Interviewer: The target is a gamma-butyrobetaine hydroxylase-like N-terminal domain-containing protein from Pseudomonadota: MSPLSLGNSQGKGQLRLDWPDGREQSLDHATLRQHCPCSRCRALRLQGLTVQVDPRIRVVAVNPQGYGVQLVFSDGHERGIYPWAYLAGLEHRHT

The starting antibody Fv, numbered sequentially along each chain, is: VH: QVQLVQSGAEVKKPGASVKVSCKASGYTFLAYYMHWVRQAPGQGLEWMGYILPLEGDTKYNEKFRGKATMTSDTSASTAYMELSSLRSDDTAVYYCARLLENSPYLGYWGQGTTVTVSS VL: DIVMTQSPSTLSASVGDRVTITCKASQDVEKFLAWYQQKPGKAPKLLISDASTLESGVPSRFSGSGSGTEFTLTISSLQPDDFATYFCQQAGGYPDTFGQGTKLEIK

Here is the predicted structure of the unmutated complex.
């Protein structure tokens, strides 16, 4: 299921998604960086670790891929493509 | 405990290069950015850039782009900074440093490496 | 780049004095400012984060205040261990920049 809208705020450091079921989601850029689904970041998480993100990290570009989005971060990391279902599930880890 | 141990002092002639090492212990090296900061004699501190060892992603202060090259060796838990085409005004103490948890501020510092460039 | 200007450059004081060091930013950095202490031959030590948050193990006589473009570090009752150079650092915009330092000397 793809979202009805997607907005990126570098000022707030948040990605906003509005879902067809009426759910409104906000994901911190730092959370997105820590949970990047690229192979190396995922392998680190499978070891019980995460990238220790500078809280100033920002999504500087959002590139749609049909089934999800590629996110480009201010630390130069651009390897992650985030499927819509994956993004939808991140709210459970928000805190 | 987090420790950052740097290589010893270097004396170089103009035009040479130098590679400073920073060996990390007490934390997961791959997961944390390593920053580099310089302090010229009688001057303040200048942020040079950082590297994330996980994939080698770097960010440079543009002042040092082309002068400094940051790399890492994950098997040795060691970050490196190479300075090329040394000039006398590259004489400084060079520090490696790491951020505190969930902070943009540098809480852990190496002891510093003095690089002296003289003819 | 955001220019950080400290004043004074050198400050002479006696044990027990209250001292204040000022740091001014050329642009609004909100609360994103740190203070470091550096003794001769040693690396800087982080004292204060986010303008006013005292780091663990730092004596309560140190305090910070300010936001936007003007910030202060205050030592309420100077101790012998406090004679050092102090730097501010902004983290409101890359590249991170430091003040030129304030040397606190024994009078």
């Amino acid at each position: 299921m793809s979202p009805l809208s997607l907005g990126n705020s570098q000022g707030k450091g948040q990605l906003r998604l509005d879902w067809p079921d009426g759910r409104e989601q906000s994901l911190d850029h730092a959370t997105l960086r820590q949970h990047c689904p690229c192979s190396r970041c995922r392998a680190l998480r499978l070891q019980g670790l995460t990238v220790q993100v500078d809280p100033r990290i920002r999504v500087v570009a959002v590139n749609p891929q049909g089934y999800g989005v590629q996110l480009v971060f201010s630390d130069g990391h651009e390897r992650g493509i985030y499927p819509w279902a994956y993004l939808a599930g991140l709210e459970h880890r928000h805190t | 405990q987090v420790q950052l141990v740097q290589s010893g002092a270097e004396v170089k002639k103009p035009g040479a290069s130098v590679k400073v090492s920073c060996k990390a212990s007490g934390y997961t090296f791959l997961a944390y950015y390593m920053h580099w900061v310089r302090q010229a004699p009688g001057q303040g501190l200048e942020w040079m850039g950082y590297i994330l060892p996980l994939e080698g992603d770097t960010k440079y202060n543009e002042k040092f782009r082309g002068k400094a090259t940051m790399t890492s060796d994950t098997s040795a838990s060691t970050a490196y900074m190479e300075l090329s085409s040394l000039r006398s005004d590259d004489t400084a103490v060079y520090y490696c440093a790491r951020l505190l948890e969930n902070s943009p501020y540098l809480g852990y510092w190496g002891q510093g490496t003095t690089v002296t460039v003289s003819s | 780049d955001i220019v950080m200007t400290q004043s004074p450059s050198t400050l002479s004081a006696s044990v027990g004095d209250r001292v204040t060091i000022t740091c001014k930013a050329s642009q609004d950095v909100e609360k994103f400012l740190a203070w470091y202490q550096q003794k001769p031959g040693k690396a800087p030590k982080l004292l204060i984060s986010d303008a006013s948050t005292l780091e663990s193990g730092v004596p309560s006589r140190f305090s910070g205040s300010g936001s936007g473009t003007e910030f202060t570090l205050t030592i309420s009752s100077l101790q012998p261990d406090d004679f050092a150079t102090y730097f501010c650092q902004q983290a409101g915009g890359y590249p991170d920049t430091f003040g030129q330092g304030t040397k606190l000397e024994i009078k």

Designer: Every structure and binding effect here is computed rather than measured.

Interviewer: Heavy Y32 rests against target Q52, and heavy Y33 packs against and hydrogen-bonds to target D75. True or false: heavy Y32H+Y33N would outperform its parent, the starting design.

Designer: False, it is predicted to underperform. H32 still meets Q52 and light A91 gains a backbone hydrogen bond to target R56, but N33 has no lasting contact. Asparagine is probably too short to replace tyrosine.

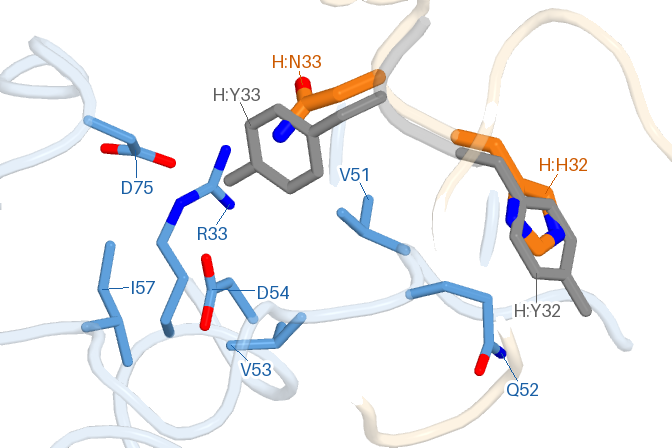
Heavy Y32H+Y33N, with old side chains gray, new ones orange, and target residues including Q52 and D75 blue. Only one of the repeated predictions is pictured each time, with dashes for its possible hydrogen bonds; the text follows the consensus of the predictions, so the two can differ.

Interviewer: Heavy L100 has no stable contact, while heavy P104 lies against target P55 and R56, its backbone hydrogen-bonding to R56. Is heavy L100G+P104L stronger or weaker?

Designer: Much stronger in prediction, so it becomes the parent. L104 keeps the packing without that bond. Heavy Y33 and Y50 gain hydrogen bonds to target D54, while heavy L99 leaves D54 and light A91 stops packing against R56. The loop may resettle to seat the tyrosines better, though neither substitution can be credited alone.

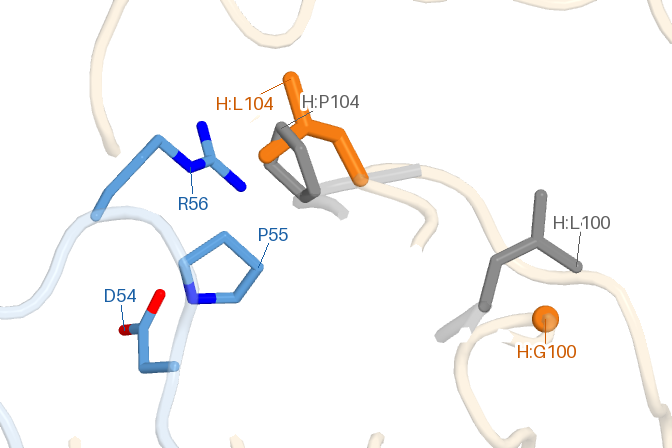
Heavy L100G+P104L beside target D54, P55 and R56.

Interviewer: Heavy A31 shares a backbone hydrogen bond with target Q52, and light Y94 packs against and hydrogen-bonds to target D54 and R56. Is heavy A31K + light Y94Q a gain or a loss?

Designer: A predicted loss. K31 keeps the backbone bond and reaches target T50, but Q94 retains only packing against R56. Losing the tyrosine's bonds is the likelier cause.

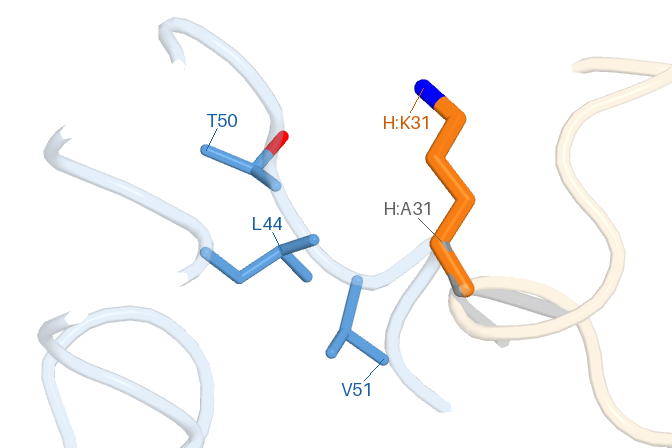
Heavy A31K near target L44, T50 and V51.

Interviewer: Heavy N102 makes no consistent contact, and light G92 only grazes target R56. Would heavy N102D + light G92E bind any differently from the parent?

Designer: Yes, it is expected to bind more strongly, and both substitutions carry forward. Neither adds a contact, and heavy L30 leaves target L44, so contacts don't explain the gain. Extra negative charge might suit this arginine-rich site.

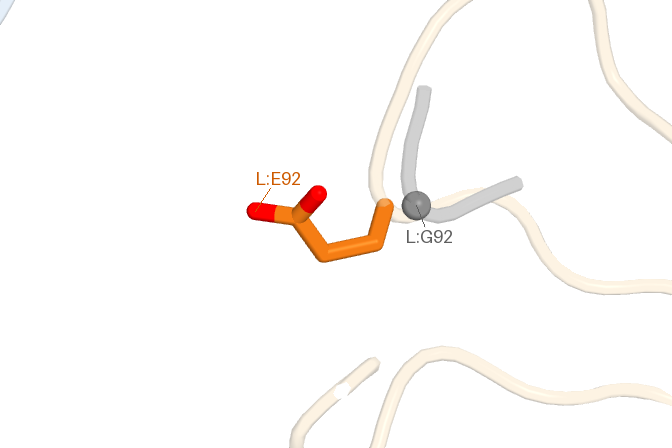
Light G92E, with no target residue near enough to draw.

Interviewer: Heavy E55 leans on target R40, hydrogen-bonds to H77 and forms a salt bridge with R79. Heavy T58 pairs backbones with target D75. Does heavy E55K+T58H weaken binding?

Designer: Yes, modelled binding is far weaker. H58 preserves the backbone bond, but K55 merely brushes R40, and packing against target C41 and G76 disappears. Placing lysine near arginines probably turns attraction into repulsion.

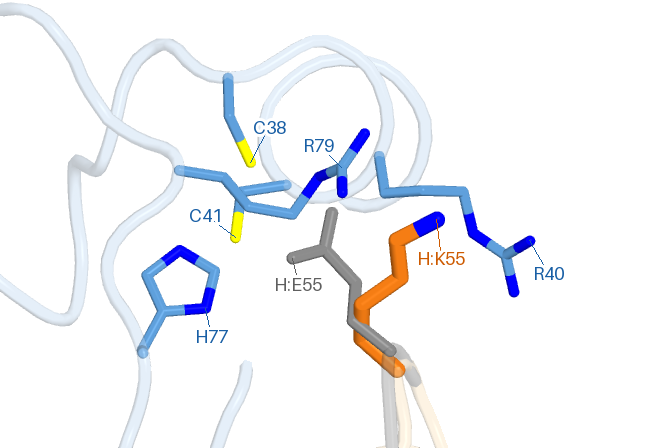
Heavy E55K with target R40, H77 and R79.

Interviewer: Heavy Y33 now covers target V53, D54 and D75, hydrogen-bonding to D75 and the D54 backbone. Light A91's backbone bonds to target R56. True or false: heavy Y33K + light A91D would beat the parent.

Designer: False, it is predicted to fall far short. No reliable bound arrangement emerges. Lysine may be a poor substitute for the ring even beside aspartates, but A91D could also contribute.

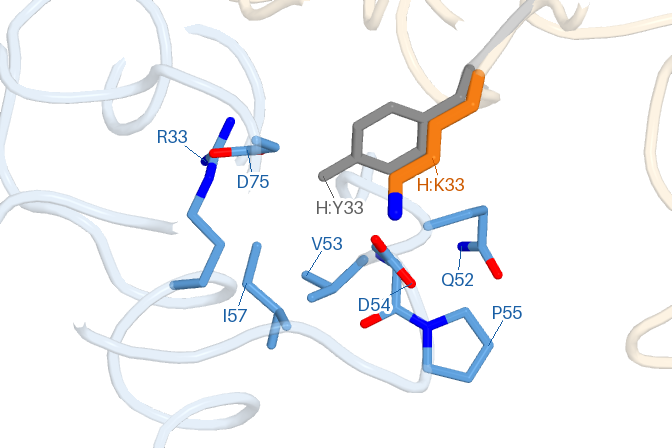
Heavy Y33K laid onto the parent's pose, near target V53, D54 and D75.

Interviewer: Heavy Y33 bonds to target D54 and D75, and heavy L104 sits against target P55 and R56. Pick the word for heavy Y33F+L104E: stronger or weaker?

Designer: Weaker, by a large predicted margin. F33 keeps the packing and adds contact with target Q52, but loses the bonds to D54 and D75. E104 holds P55 but loses R56, despite their opposite charges. Both the hydroxyl and leucine's nonpolar surface may matter.

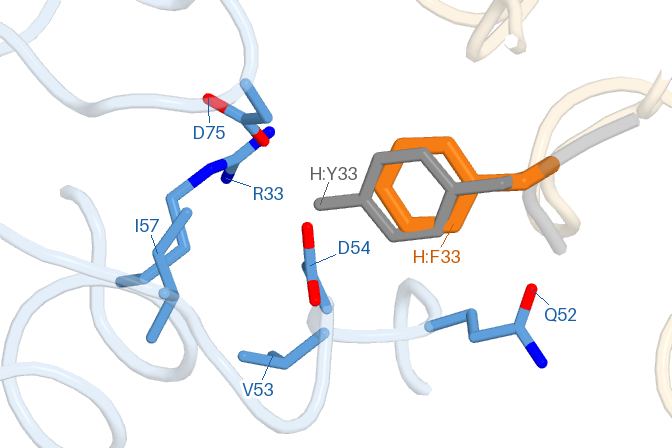
Heavy Y33F among target Q52, V53, D54 and D75.

Interviewer: Heavy L54 nestles against target R40 and C41, its backbone bonding to R40, while light Y94 engages target D54 and R56. In your view, is heavy L54D + light Y94L a gain or a loss?

Designer: Seemingly a large loss, and the prediction gives no trustworthy placement. Aspartate sacrifices nonpolar surface and leucine cannot make tyrosine's side-chain hydrogen bonds, so either could be responsible.

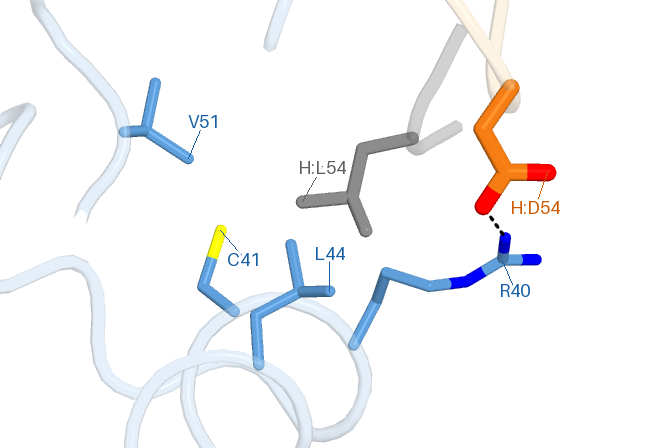
Heavy L54D near target R40, C41 and L44.

Interviewer: Heavy L54 meets target R40 and C41, and heavy L104 meets target P55 and R56. Would heavy L54A+L104P change binding?

Designer: Yes, it is computed to bind far more weakly. A54 only skims target L44, and the restored proline touches just P55. A new salt bridge from heavy E55 to target R33 apparently cannot offset the lost leucine packing.

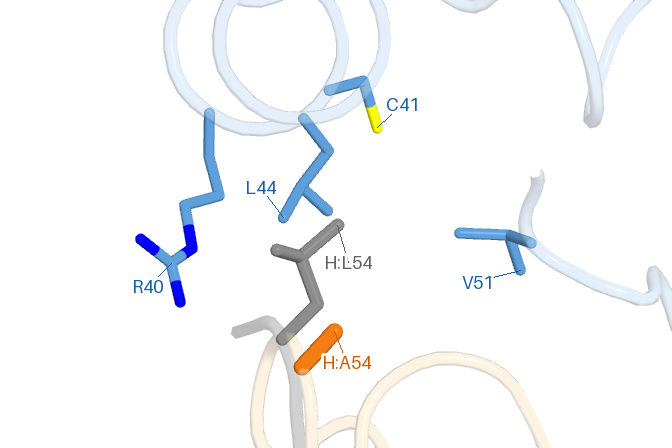
Heavy L54A with target R40, C41 and L44.

Interviewer: With heavy Y33 against target V53, D54 and D75, and heavy L104 against target P55 and R56, does heavy Y33I+L104V make a weaker binder?

Designer: Yes, far weaker in prediction, with no dependable contacts to inspect. Hydrophobicity alone seems insufficient: isoleucine lacks the ring and hydroxyl, and valine has less reach than leucine.

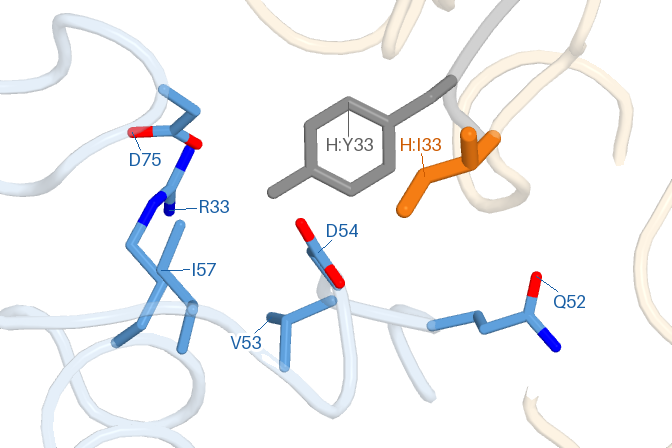
Heavy Y33I beside target V53, D54 and D75.

Interviewer: Heavy L52 touches target V51, and light Y94 hydrogen-bonds to target D54 and R56. True or false: heavy L52N + light Y94F would outperform the parent.

Designer: False, it is expected to underperform badly, and its placement is uncertain. Asparagine makes a nonpolar contact position polar, while phenylalanine removes a hydroxyl. Either might account for the drop.

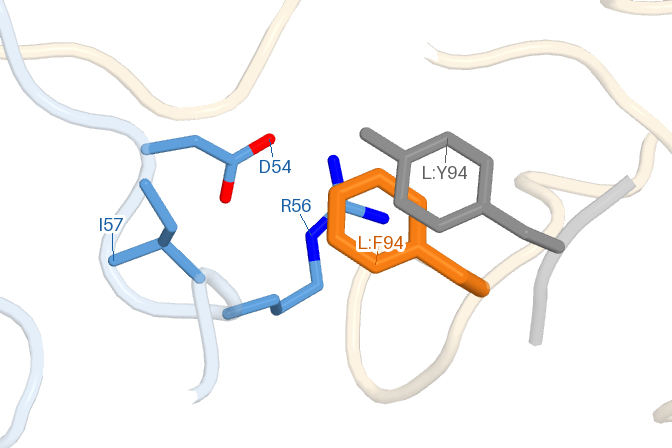
Light Y94F near target D54, R56 and I57.

Interviewer: Heavy A31 pairs backbones with target Q52, and heavy Y33 spans target V53, D54 and D75. Stronger or weaker for heavy A31S+Y33A?

Designer: Much weaker, as modelled, without a convincing complex. Serine could in principle keep a backbone bond, so I suspect the removal of tyrosine's ring and hydroxyl.

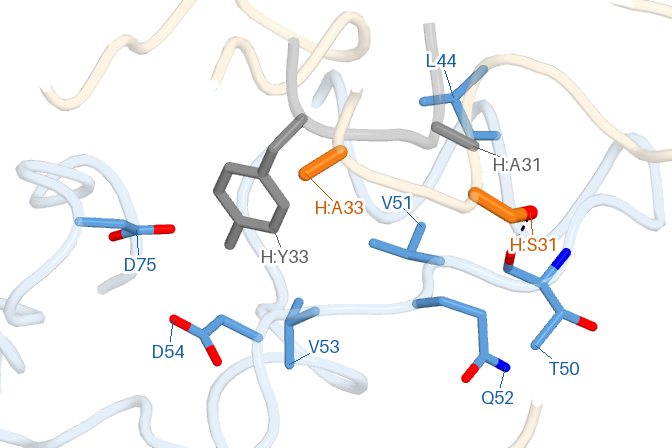
Heavy A31S+Y33A with target Q52, V53, D54 and D75.

Interviewer: Light E92 sits at the fringe of target R56, while light Y94 contacts both D54 and R56. Would you call light E92D+Y94E a gain or a loss?

Designer: A large predicted loss. The bound geometry is unresolved, but glutamate at 94 would remove the ring and might repel target D54.

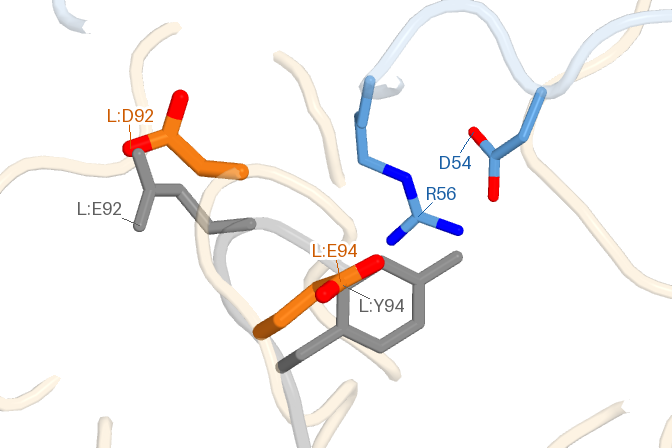
Light E92D+Y94E beside target D54 and R56.

Interviewer: Heavy Y32 touches target Q52, and heavy Y50 lies against target D54 and D75, hydrogen-bonding to D54. Would heavy Y32H+Y50R bind differently?

Designer: Yes, far more weakly by prediction, with no clear binding mode. Arginine's charge looks suited to aspartates, but its shape may not replace the ring. Y32H appears only in paired substitutions, so its share is unknown.

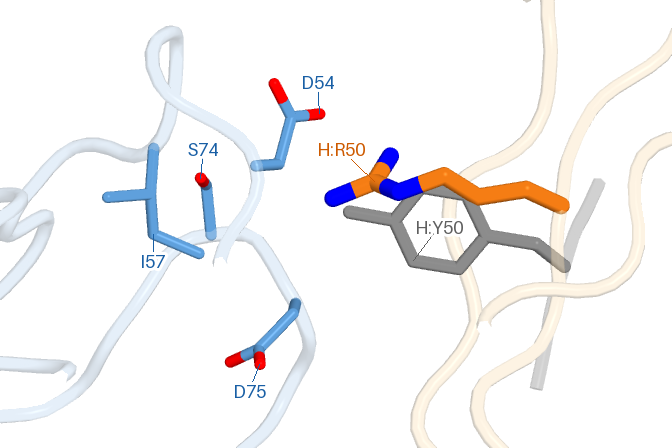
Heavy Y50R near target D54, S74 and D75.

Interviewer: Heavy A31 has its backbone link to target Q52, and heavy Y33 its bonds to target D54 and D75. Does heavy A31E+Y33L weaken binding?

Designer: Yes, predicted binding drops sharply, and the new contacts cannot be assigned. Leucine probably cannot reproduce tyrosine's flat packing and hydrogen bonds, though A31E may add to the cost.

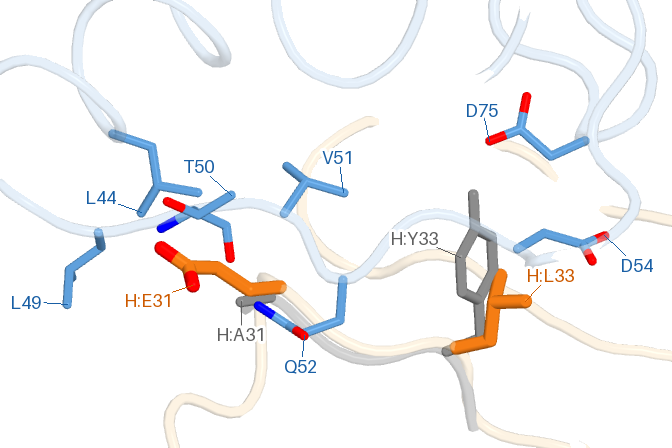
Heavy A31E+Y33L laid onto the parent's pose, near target Q52, D54 and D75.

Interviewer: Which design comes out best overall?

Designer: The one carrying heavy L100G+N102D+P104L and light G92E, predicted to bind far better than the start, with a confidently modelled interface: VH: QVQLVQSGAEVKKPGASVKVSCKASGYTFLAYYMHWVRQAPGQGLEWMGYILPLEGDTKYNEKFRGKATMTSDTSASTAYMELSSLRSDDTAVYYCARLGEDSLYLGYWGQGTTVTVSS VL: DIVMTQSPSTLSASVGDRVTITCKASQDVEKFLAWYQQKPGKAPKLLISDASTLESGVPSRFSGSGSGTEFTLTISSLQPDDFATYFCQQAEGYPDTFGQGTKLEIK

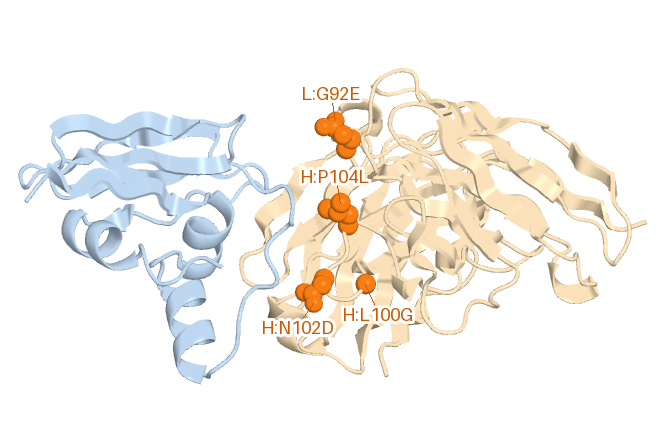
The final complex, with the target pale blue, the binder pale orange and side chains that differ from the start as orange spheres.

Interviewer: What does this target want from a binder?

Designer: The predictions favor tyrosines at heavy 33, heavy 50 and light 94, combining packing with hydrogen bonds around target D54, R56 and D75. They favor leucines at heavy 52, 54 and 104, against target V51, R40 with C41, and P55 with R56, respectively. Acidic side chains at heavy 55, heavy 57 and light 96 pair with target R79, R33 and R56, though the latter two positions are never varied. Glycine at heavy 100 and acids at heavy 102 and light 92 accompany gains with little or no direct contact.

Because the substitutions come in pairs, each position's preference is an inference. Still, the predictions argue against replacing those tyrosines, even with phenylalanine, shortening the leucines or making them polar, and reversing the charge at heavy 55.